The target is a type II toxin-antitoxin system RelE/ParE family toxin from Planctomycetia.

Target sequence: MKPARLHSLAQAEIVRAVAFYNDARAGLGDEFADEVEAAIARIERHPKAAPPDRNGYRKCVVGKRFPYAIFYYEYDAHVWVASVYHSSREPDAWTDRTPETGDSN

Starting antibody Fv, with its heavy chain (HC) and light chain (LC) each numbered sequentially: VH: QVQLQQPGADLVRPGVSVKLSCKASGYTFTDSFMNWVKQRPGQGLEWIGMIDPALEVFRLSQKFKDKATLTVDKSSSTAYMQLSSPTSEDSAVYYCARDSGSSYALAYWGQGTLVTVSA VL: DIVLTQSPASLTVSLGQRATISCRASKSLEENLFKELEWYQQKPGQPPKLLIYRVSKLASGIPARFSGSGSRTDFTLTINPVEADDVATYYCQQSLMPPFTFGGGTKLEIK

A model of the two together, with the target as the first chain:
């Protein structure tokens, strides 16, 4: 089991998505937050469950209902969550989100 | 390749609701938001709103909350925008647009549908 | 709603010169580490085309003579050198929070 650490932009992405869904339907953003929390817990227990892409990043979907995924990298001591965003395969703004100082390892 | 296909034109009678279509291909339709943008002839761009096709929930600019309704048909990968009670002020080109998938920047655009509300 | 004010409304430059277009936001676009300002080019009869995202990042296939800069509320699109193909209307957009508003546009013409 490895603790997850989130890039500050990944945390901000969660906040924006929660706000969007709560505005669209009362309580829906809270359900999204619960699914994100559950997905992070799965990543912490089983960091190798998803296969890595060519750059070593892995993808865990946020429940079946939401078009969001968690993009993460596994280090020796922890899991780095680079982004919580759309499941699309378009250019990834998060691939330039390097670990904050002292987080690589 | 991402493609967003819109009819080129639609002639509309005042007061008769119209439903504009945007058929998506080249990606998983439910993985991205679909946006709608209005442009009156010779005027600037106005963001109308966006819809999450997976959950079929949408958000509109306040200006359009009594004018537009956003829907989808998942089985045909088609997004719709319905204009209620059209007036001459609704005569415009209407674009559908998809974000890049990593930001809300609108990377993919349909060719637009010219809506003309006749007198 | 975040209001974007573009200036100038129109701009005439000679081929090979620098064109500078300004976009000012009524509220800072640097919230929660996001920098959420886009630039689009639109030619008559065509949909808008994404040029710049996140203030300064060049969209795929866009020539390097286009660049974006700025921070907080003040943003700039620079075209250097201006070429004949750049005759168009340019729009800024903020994507920090809905509604994702656009600037009023700037027409670029060649003298």
């Amino acid at each position: 089991m490895k603790p997850a650490r989130l890039h500050s932009l990944a945390q901000a992405e969660i906040v924006r998505a929660v706000a969007f869904y709560n505005d669209a339907r009362a309580g829906l953003g809270d359900e999204f937050a619960d699914e994100v929390e559950a997905a992070i817990a799965r990543i912490e227990r089983h960091p190798k469950a998803a296969p890595p892409d060519r750059n070593g990043y892995r993808k865990c979907v946020v429940g079946k209902r939401f078009p969001y995924a968690i993009f993460y990298y596994e280090y020796d001591a922890h899991v780095w969550v680079a982004s919580v965003y759309h499941s699309s395969r378009e250019p990834d703004a998060w691939t330039d989100r390097t670990p904050e100082t002292g987080d690589s390892n | 390749q991402v493609q967003l296909q819109q009819p080129g034109a639609d002639l509309v009678r005042p007061g008769v609701s119209v439903k504009l279509s945007c058929k998506a291909s080249g990606y998983t339709f439910t993985d991205s938001f679909m946006n709608w943008v209005k442009q009156r002839p010779g005027q600037g761009l106005e963001w109308i709103g966006m819809i999450d096709p997976a959950l079929e929930v949408f958000r509109l600019s306040q200006k359009f909350k009594d004018k537009a309704t956003l829907t989808v048909d998942k089985s045909s990968s088609t997004a719709y925008m319905q204009l209620s009670s059209p007036t001459s002020e609704d005569s415009a080109v209407y674009y559908c647009a998809r974000d890049s998938g990593s930001s809300y920047a609108l990377a993919y655009w349909g060719q637009g549908t010219l809506v003309t509300v006749s007198a | 709603d975040i209001v974007l004010t573009q200036s100038p409304a129109s701009l005439t430059v000679s081929l090979g010169q620098r064109a500078t277009i300004s976009c000012r936001a009524s509220k800072s676009l640097e919230e929660n580490l996001f920098k959420e300002l886009e630039w689009y080019q639109q030619k008559p009869g065509q949909p808008p085309k994404l040029l710049i995202y996140r203030v300064s990042k060049l969209a795929s296939g866009i020539p390097a003579r286009f660049s974006g800069s700025g921070s907080r509320t003040d943003f700039t699109l620079t075209i250097n050198p201006v070429e004949a193909d750049d005759v168009a209307t340019y729009y800024c957009q903020q994507s920090l929070m809905p509604p994702f508003t656009f600037g009023g546009g700037t027409k670029l013409e060649i003298k």

All structures and binding effects here are model predictions, and experiments might show something different.

The first candidate, HC D52I + D99W, has a predicted affinity that trails that of the starting design. HC Asp52, in CDR-H2, hydrogen-bonds to target Tyr21 and lies against Pro67, while HC Asp99, in CDR-H3, only grazes target His86. With both acids replaced by hydrophobic residues, the antibody cannot be placed reliably, and neither edit can be blamed alone.

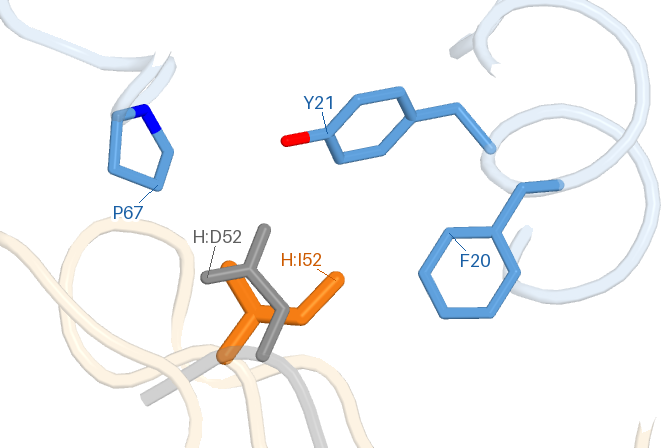
HC D52I beside target Phe20, Tyr21 and Pro67, with the old side chain gray, the new one orange and target residues blue. In every panel, a dashed line is a polar contact in that particular model; the text follows the consensus of the predictions, so the two can differ.

In the HC D99H variant, predicted recognition of the target is intact. Histidine makes no lasting contact, but the aspartate's touch on target His86 is faint, so there is probably little to lose. The starting design stays.

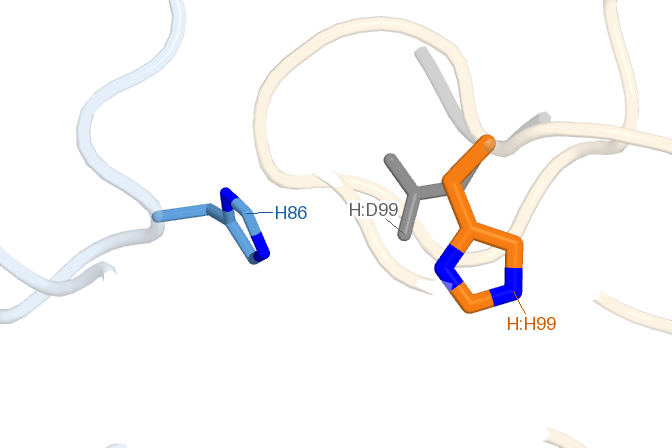
HC D99H beside target His86.

With LC F34Y, predicted binding deteriorates. LC Phe34, in CDR-L1, rests on a target helix at Leu9, Ala12, Glu13 and Arg16, and the tyrosine variant has no dependable binding mode. The added hydroxyl may be too bulky or too polar for that spot.

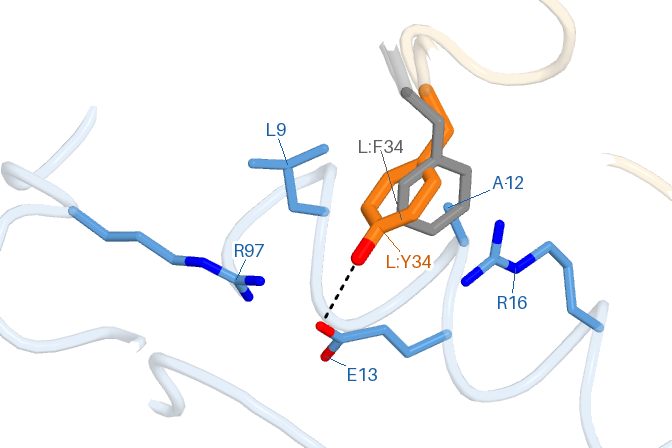
LC F34Y with target Leu9, Ala12, Glu13, Arg16 and Arg97.

The computed affinity conferred by HC Y104F falls below that of the starting design. HC Tyr104, in CDR-H3, leans on target Arg16 and hydrogen-bonds to Tyr85 through backbone. Phenylalanine could in principle do both, yet the complex becomes uncertain. The hydroxyl seems to matter in a way these contacts do not explain.

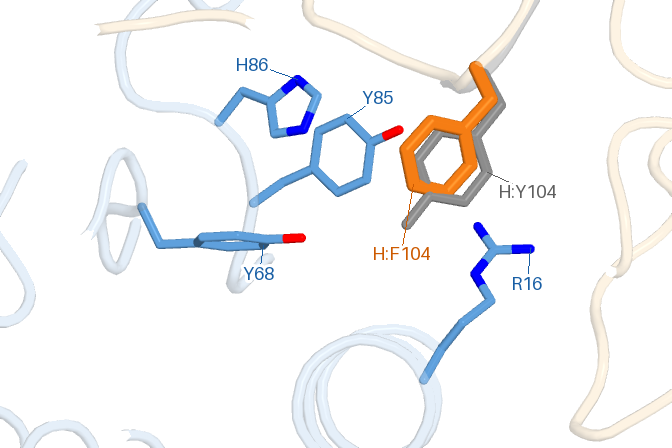
HC Y104F with target Arg16, Tyr68, Tyr85 and His86.

For HC D99E + LC F34L, modelled recognition is better. HC Glu99, one methylene longer than aspartate, reaches target His86 and hydrogen-bonds to it. LC Leu34 covers less of the helix than phenylalanine but keeps target Ala12 and Arg16, and HC Tyr104 gains a hydrogen bond to target Tyr68. The acid's extra reach is a plausible cause, though the edits are not separated. Both are carried forward.

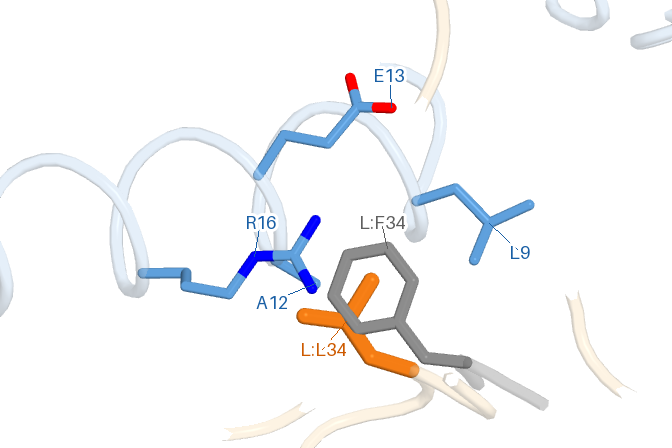
LC F34L with target Leu9, Ala12, Glu13 and Arg16.

Next, HC S100V leaves predicted binding about level with the best design so far. Serine at this CDR-H3 position skims target His86 and Glu90, and valine skims Tyr85 instead. Neither appears to contribute much, and the edit is dropped.

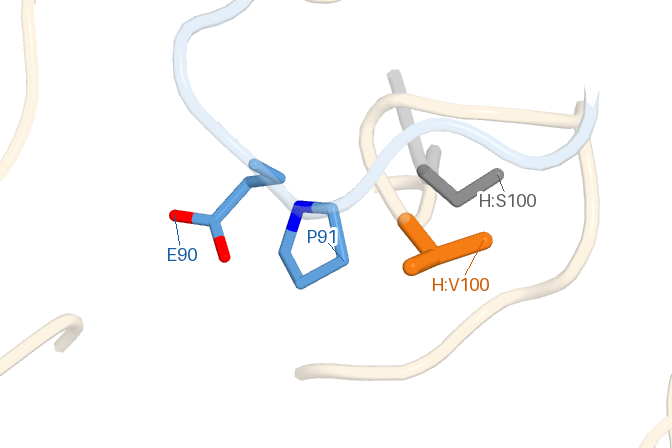
HC S100V near target Glu90 and Pro91.

The expected affinity with HC S102H roughly equals that of the best design so far. HC Ser102 hydrogen-bonds to the backbone of target Pro91 and touches Asp92 and Ala93. Histidine gives up that bond but adds contact with target Glu90, perhaps an even trade. Serine stays.

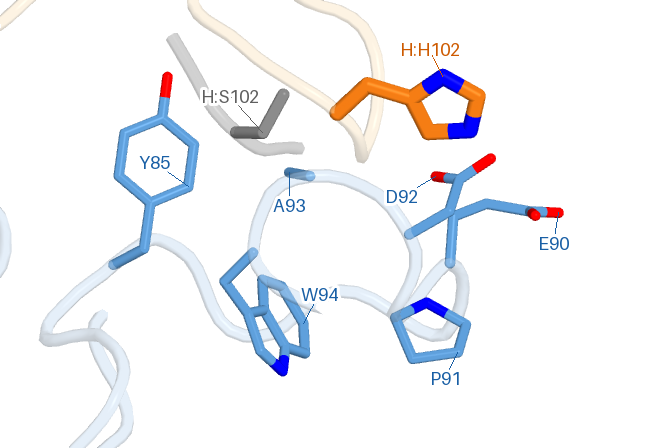
HC S102H among target Tyr85, Glu90, Pro91, Asp92, Ala93 and Trp94.

In the HC D52E + LC L96M candidate, predicted recognition is better. HC Glu52 keeps the hydrogen bond to target Tyr21 and the contact with Pro67, and its longer chain also meets Phe20. LC Met96, in CDR-L3, merely brushes target Arg16, as leucine does. Meanwhile HC Glu99 shifts from target His86 to a hydrogen bond with Tyr85. The contacts point toward HC Glu52 without proving it responsible, and both edits are kept.

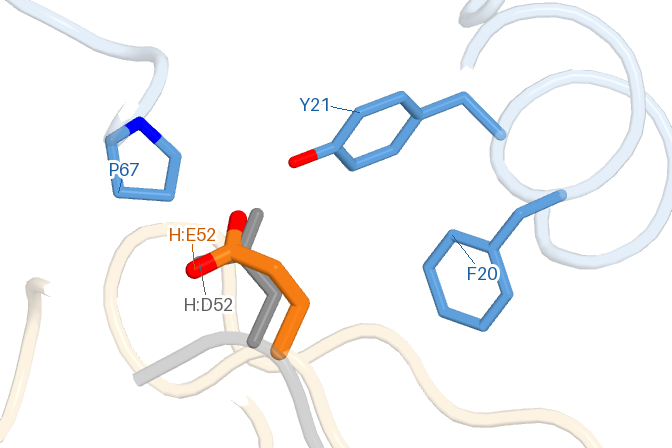
HC D52E with target Phe20, Tyr21 and Pro67.

With HC R59M, modelled binding improves. HC Arg59, in CDR-H2, lies against target Phe20 and forms a salt bridge with Asp23. Methionine touches both without the charge, so it may be a better neighbor for the aromatic ring, and an exposed salt bridge often earns little once the cost of shedding water is paid. LC Arg54 also gains a hydrogen bond to the backbone of target Ala93. This becomes the best design so far.

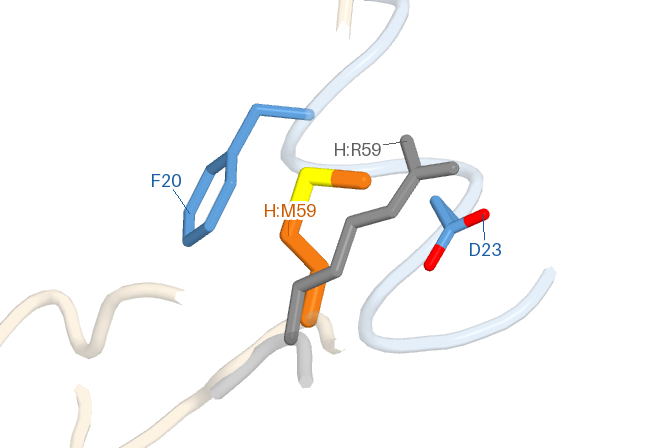
HC R59M with target Phe20 and Asp23.

The predicted affinity conferred by HC E52R + S102G trails far behind that of the best design so far. The edits remove side chains that hydrogen-bond to target Tyr21 and Asp92, respectively, and no credible complex emerges. A long, positive arginine may fit poorly among target Phe20, Tyr21 and Pro67, and glycine may loosen CDR-H3. Either or both could be responsible.

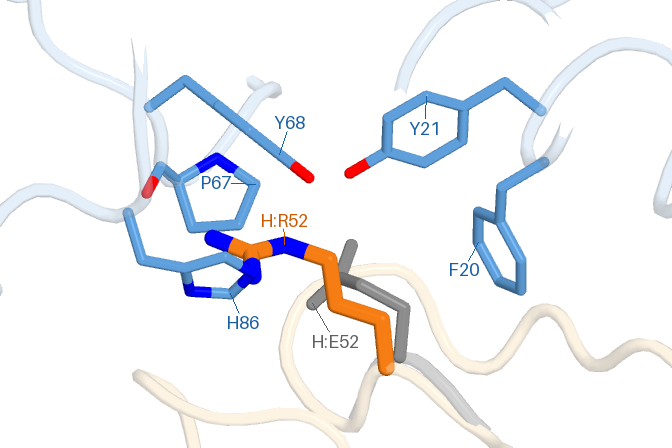
HC E52R, laid onto the earlier design's pose, with target Phe20, Tyr21, Pro67, Tyr68 and His86.

In the HC Y104Q variant, computed recognition is poorer. Glutamine hydrogen-bonds to target Arg16 but loses the tyrosine's packing against Tyr85, and LC Phe100 loses contact with Arg16. Since phenylalanine also falls short, this position seems to need both the ring and its hydroxyl.

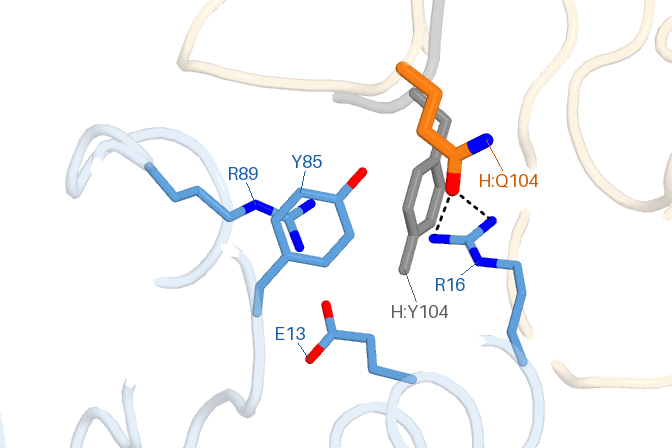
HC Y104Q with target Glu13, Arg16, Tyr85 and Arg89.

With HC E99S + LC M96L, predicted binding deteriorates sharply. HC Ser99 loses the glutamate's hydrogen bond to target Tyr85 and finds no stable partner, while the restored LC Leu96 still only brushes target Arg16. HC Tyr104 also leaves target Tyr85, and new salt bridges elsewhere do not compensate. The shortened side chain at HC position 99 is the likelier cause, although it is not tested alone.

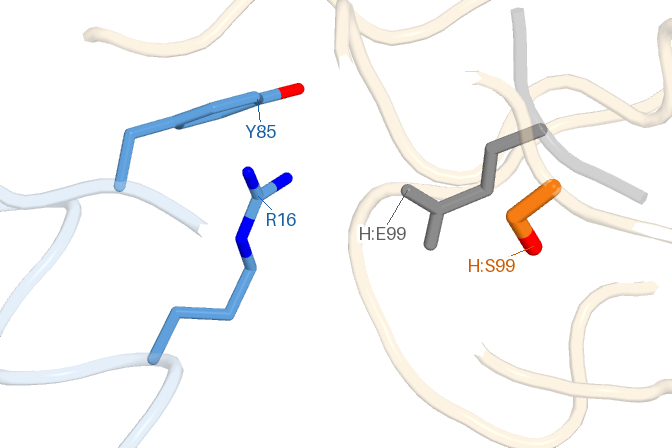
HC E99S with target Arg16 and Tyr85.

The modelled affinity with LC R54Y is lower than that of the best design so far. LC Arg54, in CDR-L2, sits near the like-charged target Arg97, which looks unfavorable, but it also hydrogen-bonds to the backbone of Ala93. Tyrosine bonds to target Arg89 instead, and HC Glu99 and HC Ser102 lose their bonds to target Tyr85 and Asp92. That rearrangement apparently costs more than relieving the repulsion gains.

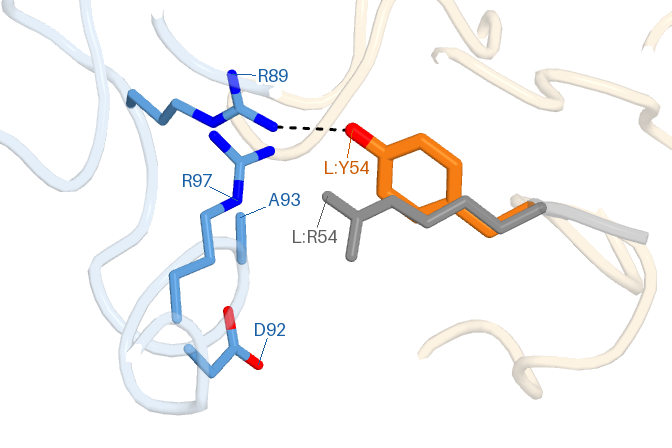
LC R54Y with target Arg89, Asp92, Ala93 and Arg97.

For HC E52S + G101A, predicted recognition is intact. HC Ser52 retains target Phe20 but loses Tyr21 and Pro67. HC Ala101 preserves glycine's backbone hydrogen bond with target Glu90 and adds packing there. A gain may offset a loss, but in this pairing the bond to Tyr21 is evidently dispensable. Neither edit is kept.

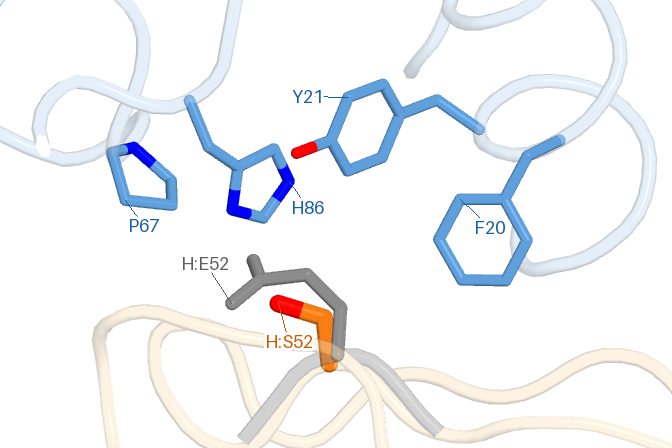
HC E52S with target Phe20, Tyr21, Pro67 and His86.

With HC S32A, expected binding deteriorates. Serine and alanine at this CDR-H1 position both make only glancing contact with target His86, so the contacts do not account for the drop. The hydroxyl might help hold the antibody's own loop in shape.

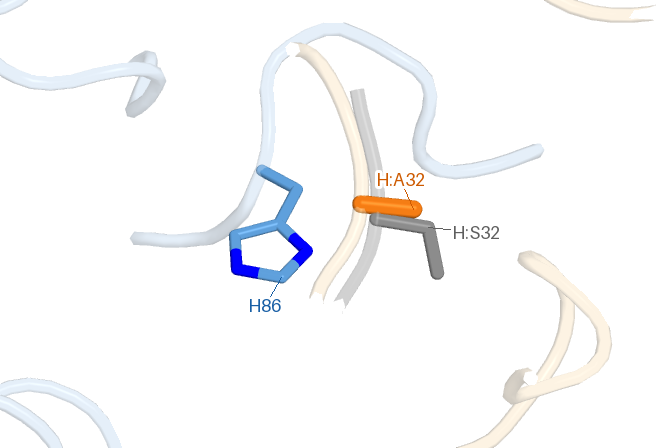
HC S32A beside target His86.

The affinity predicted for HC V57I + S103T falls far below that of the best design so far. HC Ile57 meets the same target residues as valine: Phe20, Tyr21, Ala24 and Leu28. HC Thr103 makes a backbone hydrogen bond with target Arg89, which serine only grazes. However, HC Asp31 loses its backbone bond to target His86, and HC Glu99 abandons Tyr85 for a salt bridge with Arg89. Either added methyl group might nudge the loops out of register.

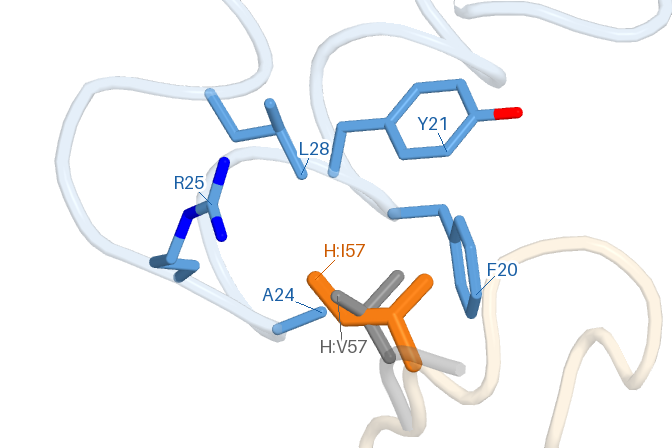
HC V57I with target Phe20, Tyr21, Ala24, Arg25 and Leu28.

In the HC D31S + LC K57D variant, modelled recognition is about the same. HC Ser31 keeps the aspartate's hydrogen bonds to target His86 and Ser88, which involve backbone and so plausibly tolerate a new side chain. LC Asp57 loses the lysine's salt bridge with target Asp96, suggesting that this pair adds little. The edits are not adopted.

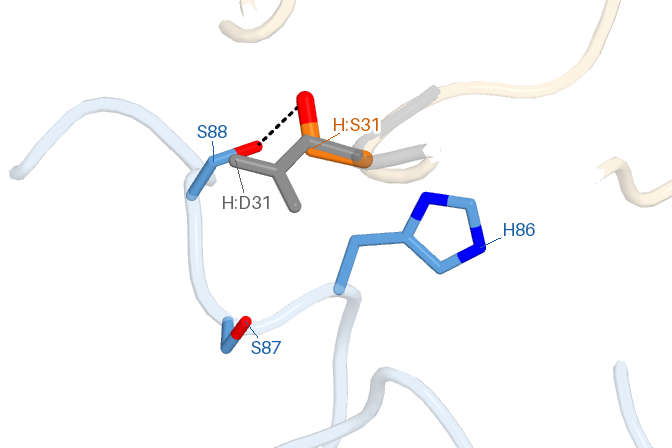
HC D31S with target His86, Ser87 and Ser88.

The best design overall carries HC D52E + R59M + D99E and LC F34L + L96M. It is predicted to bind far better than the start, with moderate confidence in the interface.

Final sequence: VH: QVQLQQPGADLVRPGVSVKLSCKASGYTFTDSFMNWVKQRPGQGLEWIGMIEPALEVFMLSQKFKDKATLTVDKSSSTAYMQLSSPTSEDSAVYYCARESGSSYALAYWGQGTLVTVSA VL: DIVLTQSPASLTVSLGQRATISCRASKSLEENLLKELEWYQQKPGQPPKLLIYRVSKLASGIPARFSGSGSRTDFTLTINPVEADDVATYYCQQSMMPPFTFGGGTKLEIK

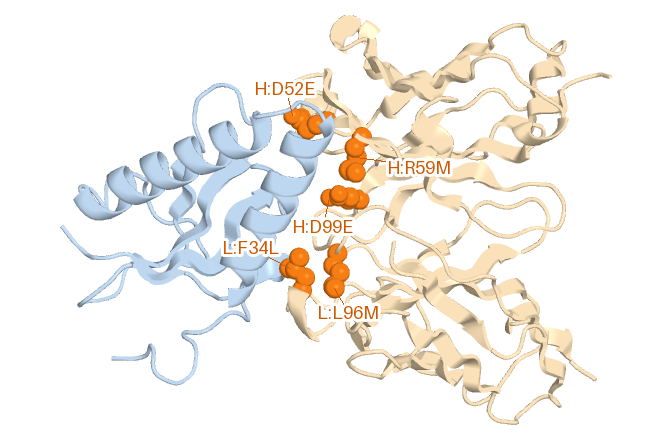
The whole final complex, with the target pale blue, the binder pale orange and side chains that differ from the start as orange spheres.

For this target, the predictions favor a largely nonpolar cover over the patch around Phe20 and Tyr21, supplied by HC Phe33, Met50, Leu55, Val57 and Met59, with glutamate at HC position 52, though serine passes there alongside HC Ala101. At target Tyr85 and Arg16, they favor the reach of HC Glu99 and the complete side chain of HC Tyr104. Leucine at LC position 34 suits the target helix around Ala12, and LC Arg54 and HC Ser32 are worth preserving. The salt bridges to target Asp23 and Asp96 appear expendable.

The predictions argue against tyrosine at LC positions 34 and 54, and against phenylalanine or glutamine at HC position 104. On the weaker evidence of paired edits, they also discourage isoleucine or arginine at HC position 52, tryptophan or serine at HC position 99, and enlarging HC Val57 and Ser103 together.